# An antibody Fv against a Bacillales DUF7662 domain-containing protein

The starting design is an antibody Fv that sits against a mostly helical surface of its target, a DUF7662 domain-containing protein from Bacillales. Every structure and binding outcome described here is computed, and none is measured.

Target, possibly one domain of the protein: MRGEKYLQLQQFLKSNGSECITLSFGNIEMILGFKLPDSAYKYSAWWSNNIGSHTQAHSWVDAGYKTQSIQLGNQVIFKKDIIR

Starting design: VH: DVQLQESGPSLVKPSQTLSLTCSVTGDSITSYAWSWIRKFPGNRLEYMGYVDYDGSAYYNPSLKSRISITRDTSKNQYYLDLNSVTTEDTATYYCANRGGRYWGQGTLVTVSA VL: DIVLTQSPATLSVTPGNSVSLSCRASQSISGFVHWYQQKSHESPRLLIKANSLLLSGIPSRFSGSGSGTDFTLSINSVETEDFGMYFCQQFYQRSLTFGGGTKLEIK

Predicted starting complex, target first:
Amino acid sequence: MRGEKYLQLQQFLKSNGSECITLSFGNIEMILGFKLPDSAYKYSAWWSNNIGSHTQAHSWVDAGYKTQSIQLGNQVIFKKDIIR
Amino acid sequence: DVQLQESGPSLVKPSQTLSLTCSVTGDSITSYAWSWIRKFPGNRLEYMGYVDYDGSAYYNPSLKSRISITRDTSKNQYYLDLNSVTTEDTATYYCANRGGRYWGQGTLVTVSA
Amino acid sequence: DIVLTQSPATLSVTPGNSVSLSCRASQSISGFVHWYQQKSHESPRLLIKANSLLLSGIPSRFSGSGSGTDFTLSINSVETEDFGMYFCQQFYQRSLTFGGGTKLEIK
Repeated sequence: MRGEKYLQLQQFLKSNGSECITLSFGNIEMILGFKLPDSAYKYSAWWSNNIGSHTQAHSWVDAGYKTQSIQLGNQVIFKKDIIR
Repeated sequence: DVQLQESGPSLVKPSQTLSLTCSVTGDSITSYAWSWIRKFPGNRLEYMGYVDYDGSAYYNPSLKSRISITRDTSKNQYYLDLNSVTTEDTATYYCANRGGRYWGQGTLVTVSA
Repeated sequence: DIVLTQSPATLSVTPGNSVSLSCRASQSISGFVHWYQQKSHESPRLLIKANSLLLSGIPSRFSGSGSGTDFTLSINSVETEDFGMYFCQQFYQRSLTFGGGTKLEIK
């Protein structure tokens, strides 16, 4: 493995650039090429925007997004993070 | 290194069930969702369906009355059953992971009286 | 189901020239498109995932772009090993579909 586990999600979000992006779990797994971990299915905390405690959050926070809405096992809505 | 191999009959008669096996080596079958794709004469690809990580399956609507995709995690295999075949089902059948990185070699199945 | 229309059906090119292959979706698919190459007697090979993400080991002369309904696979300076079929595939819906393909052949 030559990079960060979730780097391809970051790359997708950065290249997409839409204000609001809805990704099903299936979409995310097609982008990544592997299954999300069981904790991503079970706990909304896995999707927390706190990069200090949830390193996977780098994959969307560093692309300029935050998770806005989480439906576990179904979809995640990412919204551009407007920083003042 | 993940490898896939299709196996099954090369000739099936109309009205019979086409049954194929995909054998997976190099990783556990539970690591991916698994698809069947077929290529018709004339180079058209059709996505037939997949079995997901939890064993649930999703099928192309044009096939959903005739198709079943299942897996056996103990044998590291997954399967295609296509019922009531006609000559229009003649194609090369591929197994692949849903993400499209790993493909079998393909197996030509001819449906003929 | 989402229909993907690829054009042209056949594209003849002299090696060294650049080409663009079109994939048009019947509805917006938000960049949820993969691109495959299939050479004669081979299985499909994933080139680009999710519109623009080039897979490891694929030459940098391949690139993907587009948005909404219009997506493009570009090959800069076509080489002889690039001839074959190219397919787009959408994963916007669980009911995945392929485009009809573009045959890239030597002029």

Binder residues carry H: for the heavy chain or L: for the light chain, and target residues have no prefix. Numbering is sequential along each chain and follows no antibody scheme.

The light chain covers the helices. L:Phe32 rests on Phe12, Leu23 and Asn27, L:Ala50 on Phe12, and L:Leu53 on Gln8 and Gln11, while L:Phe91 lies against Asn27, Met30 and Ile31. From the heavy chain, H:Arg98 forms a salt bridge with Glu29 and leans on Met30, and H:Tyr53 spans Glu29 and the loop residue Lys35.

## CDR-H2 and the CDR3 loops

Trial 1. What does H:Y53L do in CDR-H2?

Prediction: The design is far less likely to bind, by the model. Tyrosine lies against Glu29 and Lys35, but with leucine the complex cannot be placed reliably, so no new contacts can be read. A purely aliphatic side chain may suit these charged neighbours poorly. The starting design remains the running best.

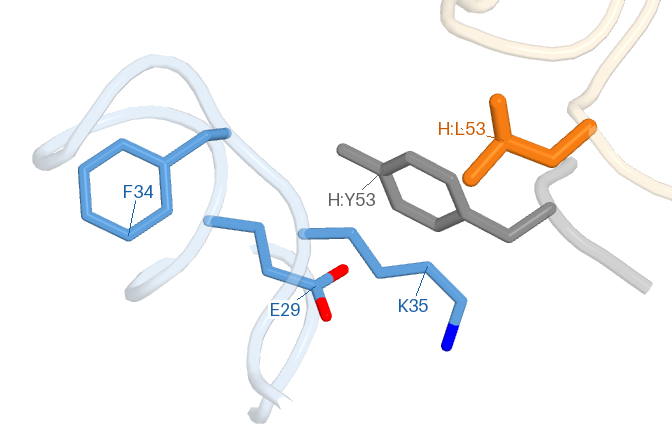
H:Y53L near Glu29, Phe34 and Lys35, with the old side chain gray, the new one orange and target residues blue. In every panel, a dashed line is a polar contact in that particular model; the description keeps to bonds found in a majority of the models.

Trial 2. How does L:L96I fare in CDR-L3?

Prediction: It is inferior by the score and is dropped. Leucine only grazes Met30, and isoleucine has no consistent contact with the target. Branching closer to the backbone might disturb local packing, but so small a contact change explains little.

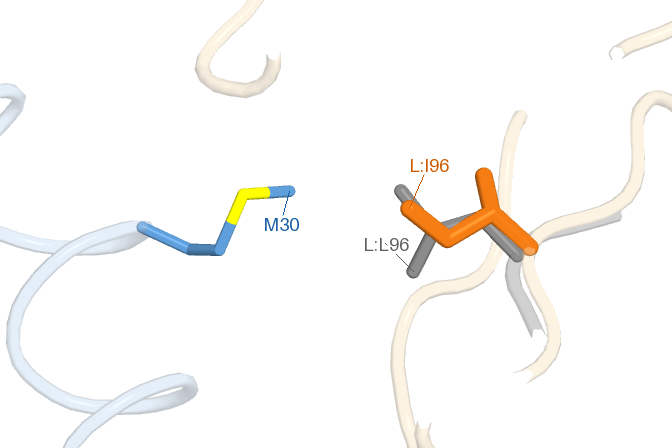
L:L96I beside target Met30.

Trial 3. What follows from pairing H:G99A with H:R101Q in CDR-H3?

Prediction: The predicted effect is positive, and both substitutions enter the running best. Alanine's methyl group settles on Met30, which glycine hardly reaches. Glutamine meets Gly33, whereas arginine has no stable target partner. Closer packing plausibly outweighs the lost hydrogen bonds from the L:Ser30 backbone to Asn16 and from L:Lys49 to the backbone of target Leu32. Neither substitution can be credited alone.

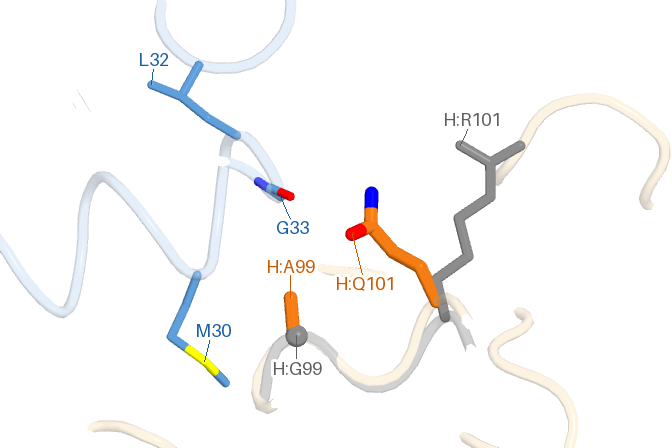
H:G99A and H:R101Q with target Met30, Leu32 and Gly33.

## The heavy chain along the Lys35 loop

Trial 4. What happens with H:Y53D?

Prediction: By the model, this design is more likely to bind, and it becomes the running best. Tyrosine contacts Glu29 and Lys35 and, in this background, hydrogen-bonds to the Lys35 backbone. Aspartate stays against Lys35 and forms a salt bridge with it, though it sits near the similarly charged Asp38. H:Ser31 also gains a backbone hydrogen bond with Lys35, and H:Tyr32 closes onto Gly33 and Phe34. Charge pairing and a closer fit to the loop probably both contribute.

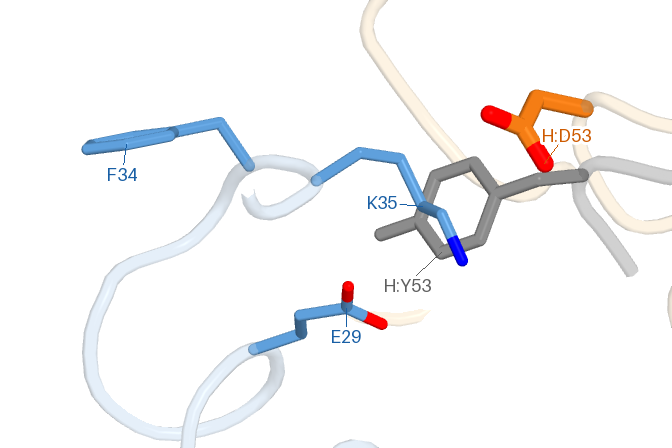
H:Y53D facing target Glu29, Phe34 and Lys35.

Trial 5. How does CDR-H1 respond to H:Y32K?

Prediction: The predicted effect is negative, so tyrosine stays. Its ring lies on Gly33 and Phe34, while lysine merely brushes Gly33 and Lys35. H:Ala99 also loses contact with Gly33, and L:His34 its hydrogen bond to the Met30 backbone. A positive charge near Lys35 may be the trouble.

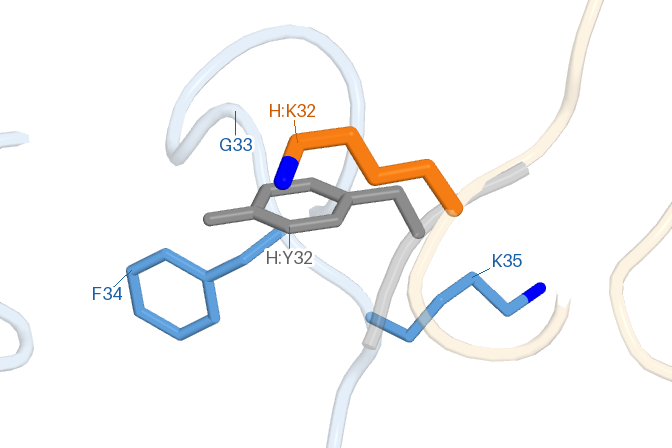
H:Y32K alongside target Gly33, Phe34 and Lys35.

Trial 6. What about the neighbouring substitution, H:S31T?

Prediction: The design is about level by the score, and serine is retained. Either residue makes a backbone-to-backbone hydrogen bond with Lys35, which presumably leaves threonine's extra methyl group little to influence.

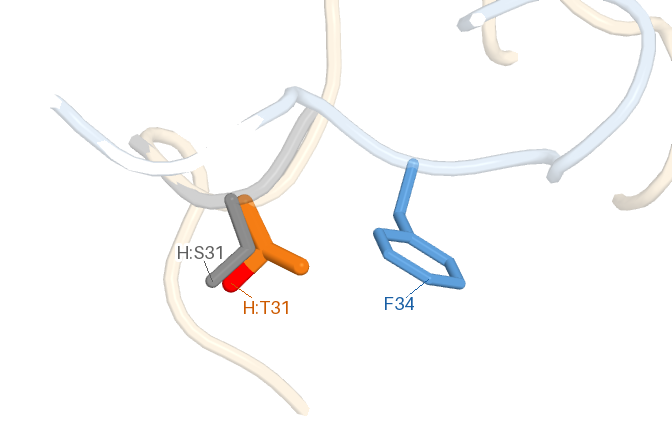
H:S31T near target Phe34.

Trial 7. What do H:D53K and H:R98F do together?

Prediction: The result is far inferior by the score, and neither is kept. H:Lys53 still touches Lys35 but forms its salt bridge with Asp38. H:Phe98 lies on Gly26 and Met30, removing arginine's positive charge from near Lys35 but also its salt bridge to Glu29. The L:His34 hydrogen bond to Met30 disappears too. The original charge pairs seem worth more than their replacements, though the cost cannot be divided between the substitutions.

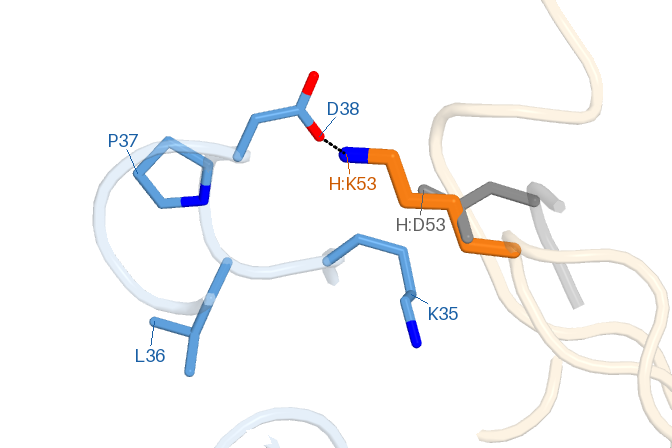
H:D53K with target Lys35, Leu36, Pro37 and Asp38.

## The helical face and its charged border

Trial 8. What comes of L:L53S in CDR-L2?

Prediction: Binding is less likely, by the model, and leucine remains. In the running best it presses against Gln11 and Phe12, whereas serine scarcely reaches Gln11. L:His34 again loses its hydrogen bond to Met30. A short polar side chain probably leaves this part of the helix poorly covered.

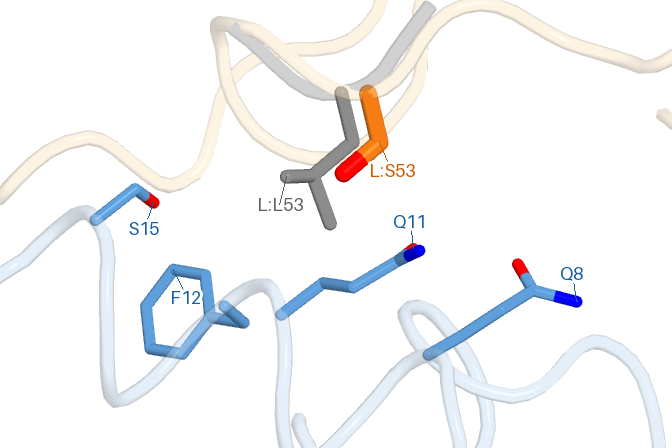
L:L53S opposite target Gln8, Gln11, Phe12 and Ser15.

Trial 9. How does the combination of H:D52S and H:R98Y compare?

Prediction: Its predicted effect is negative, leaving the running best unchanged. H:Ser52 offers Lys35 a hydrogen bond in place of aspartate's salt bridge. H:Tyr98 contacts Gly26 and Met30 but lacks arginine's salt bridge to Glu29, and the L:His34 hydrogen bond is lost as well. Neutral groups appear to be poorer partners for this charged border, although neither substitution is tested alone.

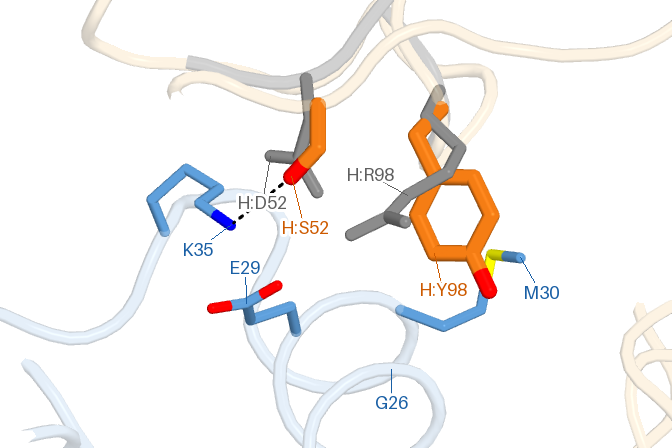
H:D52S and H:R98Y with target Gly26, Glu29, Met30 and Lys35.

Trial 10. What is the effect of L:F32L in CDR-L1?

Prediction: The design is superior by the score and takes over as the running best. Leucine contacts Phe12, Leu23 and Asn27, just as phenylalanine does. Nearby, the L:Ser30 backbone regains its hydrogen bond to Asn16 and L:Leu53 returns to Gln8, while H:Asp53 no longer sits close to Asp38. The H:Ala99 contact with Gly33 and the L:His34 hydrogen bond to Met30 are given up. The smaller hydrophobic side chain may let the light chain seat more comfortably.

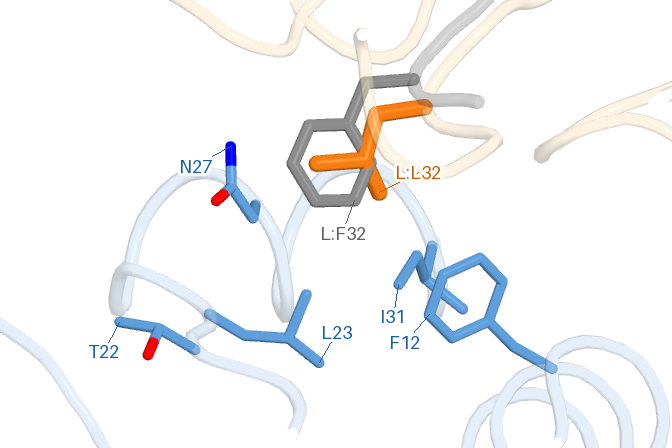
L:F32L among target Phe12, Leu23, Asn27 and Ile31.

Trial 11. Where do H:D53Y and L:L55E leave the design?

Prediction: It is about as likely to bind, by the model, and neither substitution is adopted. The restored tyrosine contacts Glu29 and Lys35 and hydrogen-bonds to the Lys35 backbone, perhaps offsetting the lost salt bridges from H:Asp52 and H:Asp53. In CDR-L2, neither L:Leu55 nor L:Glu55 engages the target consistently.

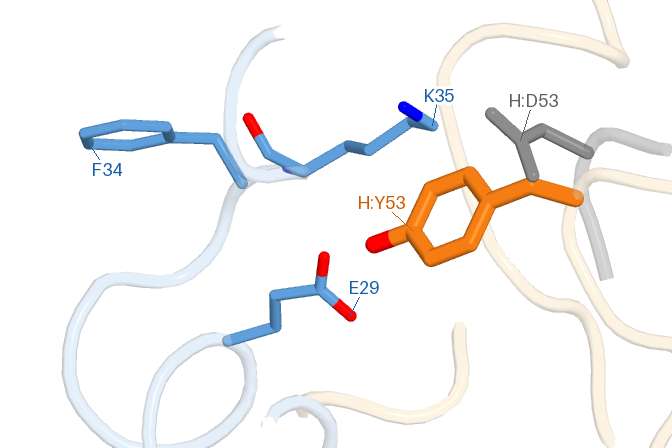
H:D53Y beside target Glu29, Phe34 and Lys35.

Trial 12. What if H:D53Y comes with H:Y32L?

Prediction: The predicted effect is roughly neutral, and the running best stands. H:Tyr32 by now only skims Gly33 and Lys35, and leucine similarly skims Gly33 and Phe34. H:Tyr53 adds contact with Glu29, but the aspartate salt bridges to Lys35 go, as does H:Ala99 packing against Met30. H:Arg98 is no longer near the like charge of Lys35, so gains and losses may cancel.

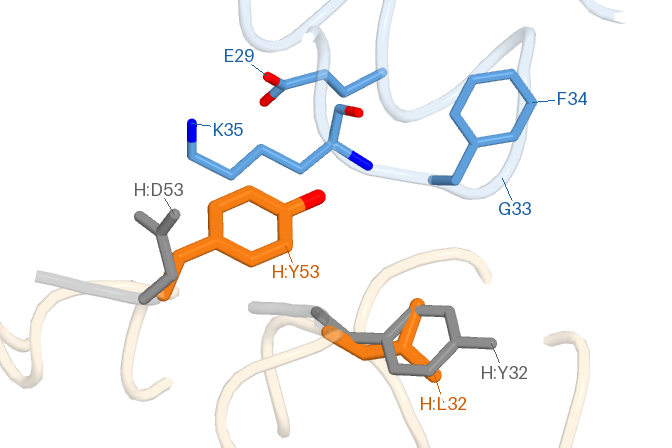
H:Y32L and H:D53Y with target Glu29, Gly33, Phe34 and Lys35.

## Around target Ile31 and the adjoining loop

Trial 13. How does L:A50F play out in CDR-L2?

Prediction: It makes the design less likely to bind, by the model, and is set aside. Alanine touches only Phe12, while phenylalanine reaches Gln8, Gln11, Phe12 and Ile31, and the binder shifts on the target. H:Asp54 gains a salt bridge to Lys35, and new hydrogen bonds link L:Lys49 to Gln11 and the L:Tyr92 backbone to Asn27. However, H:Asp53 leaves Lys35 and H:Arg98 loses its salt bridge to Glu29. The ring probably acts as a wedge, adding local contact at the expense of the wider fit.

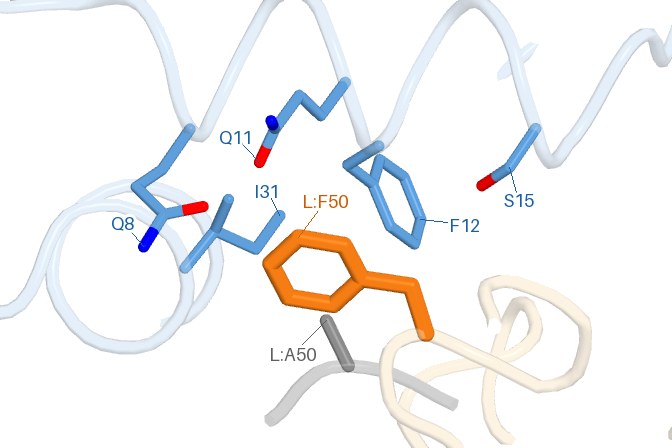
L:A50F against target Gln8, Gln11, Phe12 and Ile31.

Trial 14. What does L:F91Y change in CDR-L3?

Prediction: By the score there is little difference, and phenylalanine stays. Tyrosine preserves the backbone hydrogen bond to Asn27 and the packing against Asn27 and Met30, but loses Ile31. Its hydroxyl seems to be tolerated without adding anything.

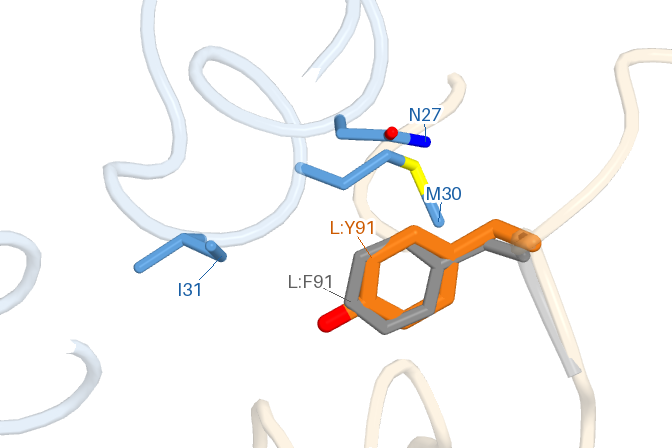
L:F91Y with target Asn27, Met30 and Ile31.

Trial 15. And L:F91W at the same position?

Prediction: The predicted effect is strongly negative, and the substitution is discarded. Tryptophan keeps the backbone hydrogen bond and contacts Asn27, Met30 and Ile31 as phenylalanine does, while L:Leu53 slips off Gln8. These contacts do not explain so large a drop, though the bulkier indole may strain the fit.

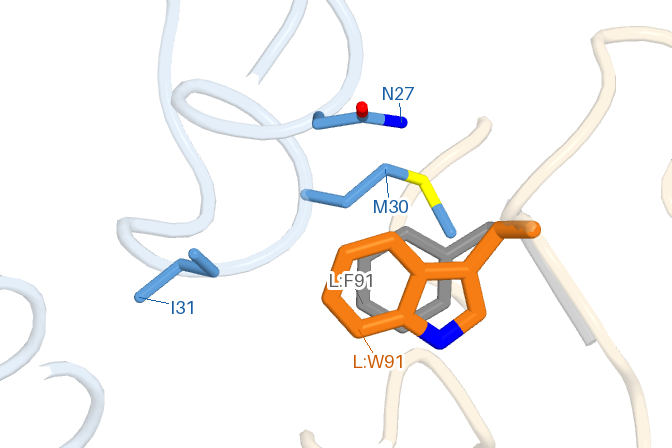
L:F91W facing target Asn27, Met30 and Ile31.

Trial 16. What results from H:Y32F in CDR-H1?

Prediction: The likelihood of binding is about unchanged, by the model, so tyrosine is kept. Phenylalanine lies against Glu29, Gly33, Phe34 and Lys35, where tyrosine makes only glancing contact with the loop. Meanwhile H:Ala99 and L:His34 lose their packing against Met30, which may cancel the gain.

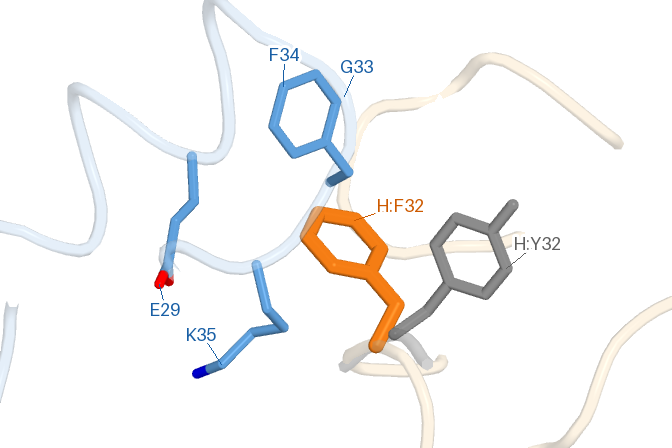
H:Y32F along target Glu29, Gly33, Phe34 and Lys35.

## The whole interface

The overall best design comes from trial 10 and carries H:Y53D, H:G99A, H:R101Q and L:F32L. By the model, it is far more likely to bind than the starting design, and its interface is predicted with confidence.

Final design: VH: DVQLQESGPSLVKPSQTLSLTCSVTGDSITSYAWSWIRKFPGNRLEYMGYVDDDGSAYYNPSLKSRISITRDTSKNQYYLDLNSVTTEDTATYYCANRAGQYWGQGTLVTVSA VL: DIVLTQSPATLSVTPGNSVSLSCRASQSISGLVHWYQQKSHESPRLLIKANSLLLSGIPSRFSGSGSGTDFTLSINSVETEDFGMYFCQQFYQRSLTFGGGTKLEIK

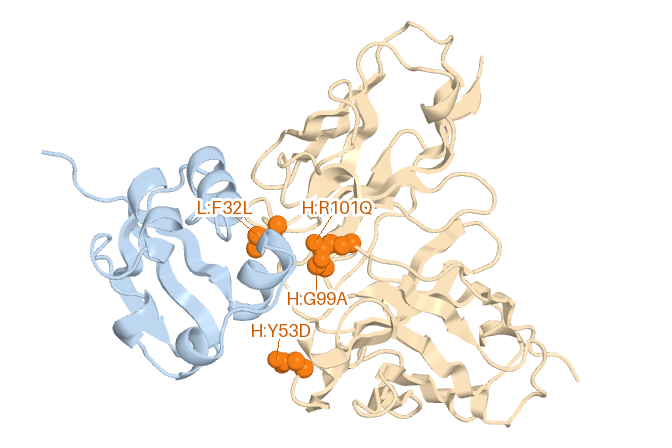
The final complex, with the target pale blue, the binder pale orange and side chains that differ from the start as orange spheres.

On the helical face, the predictions favor hydrophobic side chains of carefully matched size: L:Leu32 against Phe12 and Leu23, small L:Ala50 against Phe12, L:Leu53 over Gln8 and Gln11, and L:Phe91, or tyrosine there, over Asn27 and Met30. L:His34 helps cover Met30, while L:Lys49 and the backbones of L:Ser30 and L:Phe91 supply hydrogen bonds. H:Ala99 and H:Gln101, favored as a pair, extend the packing across Met30 and Gly33.

At the charged border, they favor complementary charges, with H:Arg98 facing Glu29 and H:Asp52 and H:Asp53 facing Lys35. Aspartate's advantage at H:53 may depend on context, since later combinations containing tyrosine fare about as well.

The predictions argue against bulky rings at L:50, tryptophan at L:91, serine at L:53, isoleucine at L:96, leucine at H:53 and lysine at H:32, and against combinations that give up salt bridges to both Glu29 and Lys35. Extra contact appears useful only when the rest of the interface stays well seated.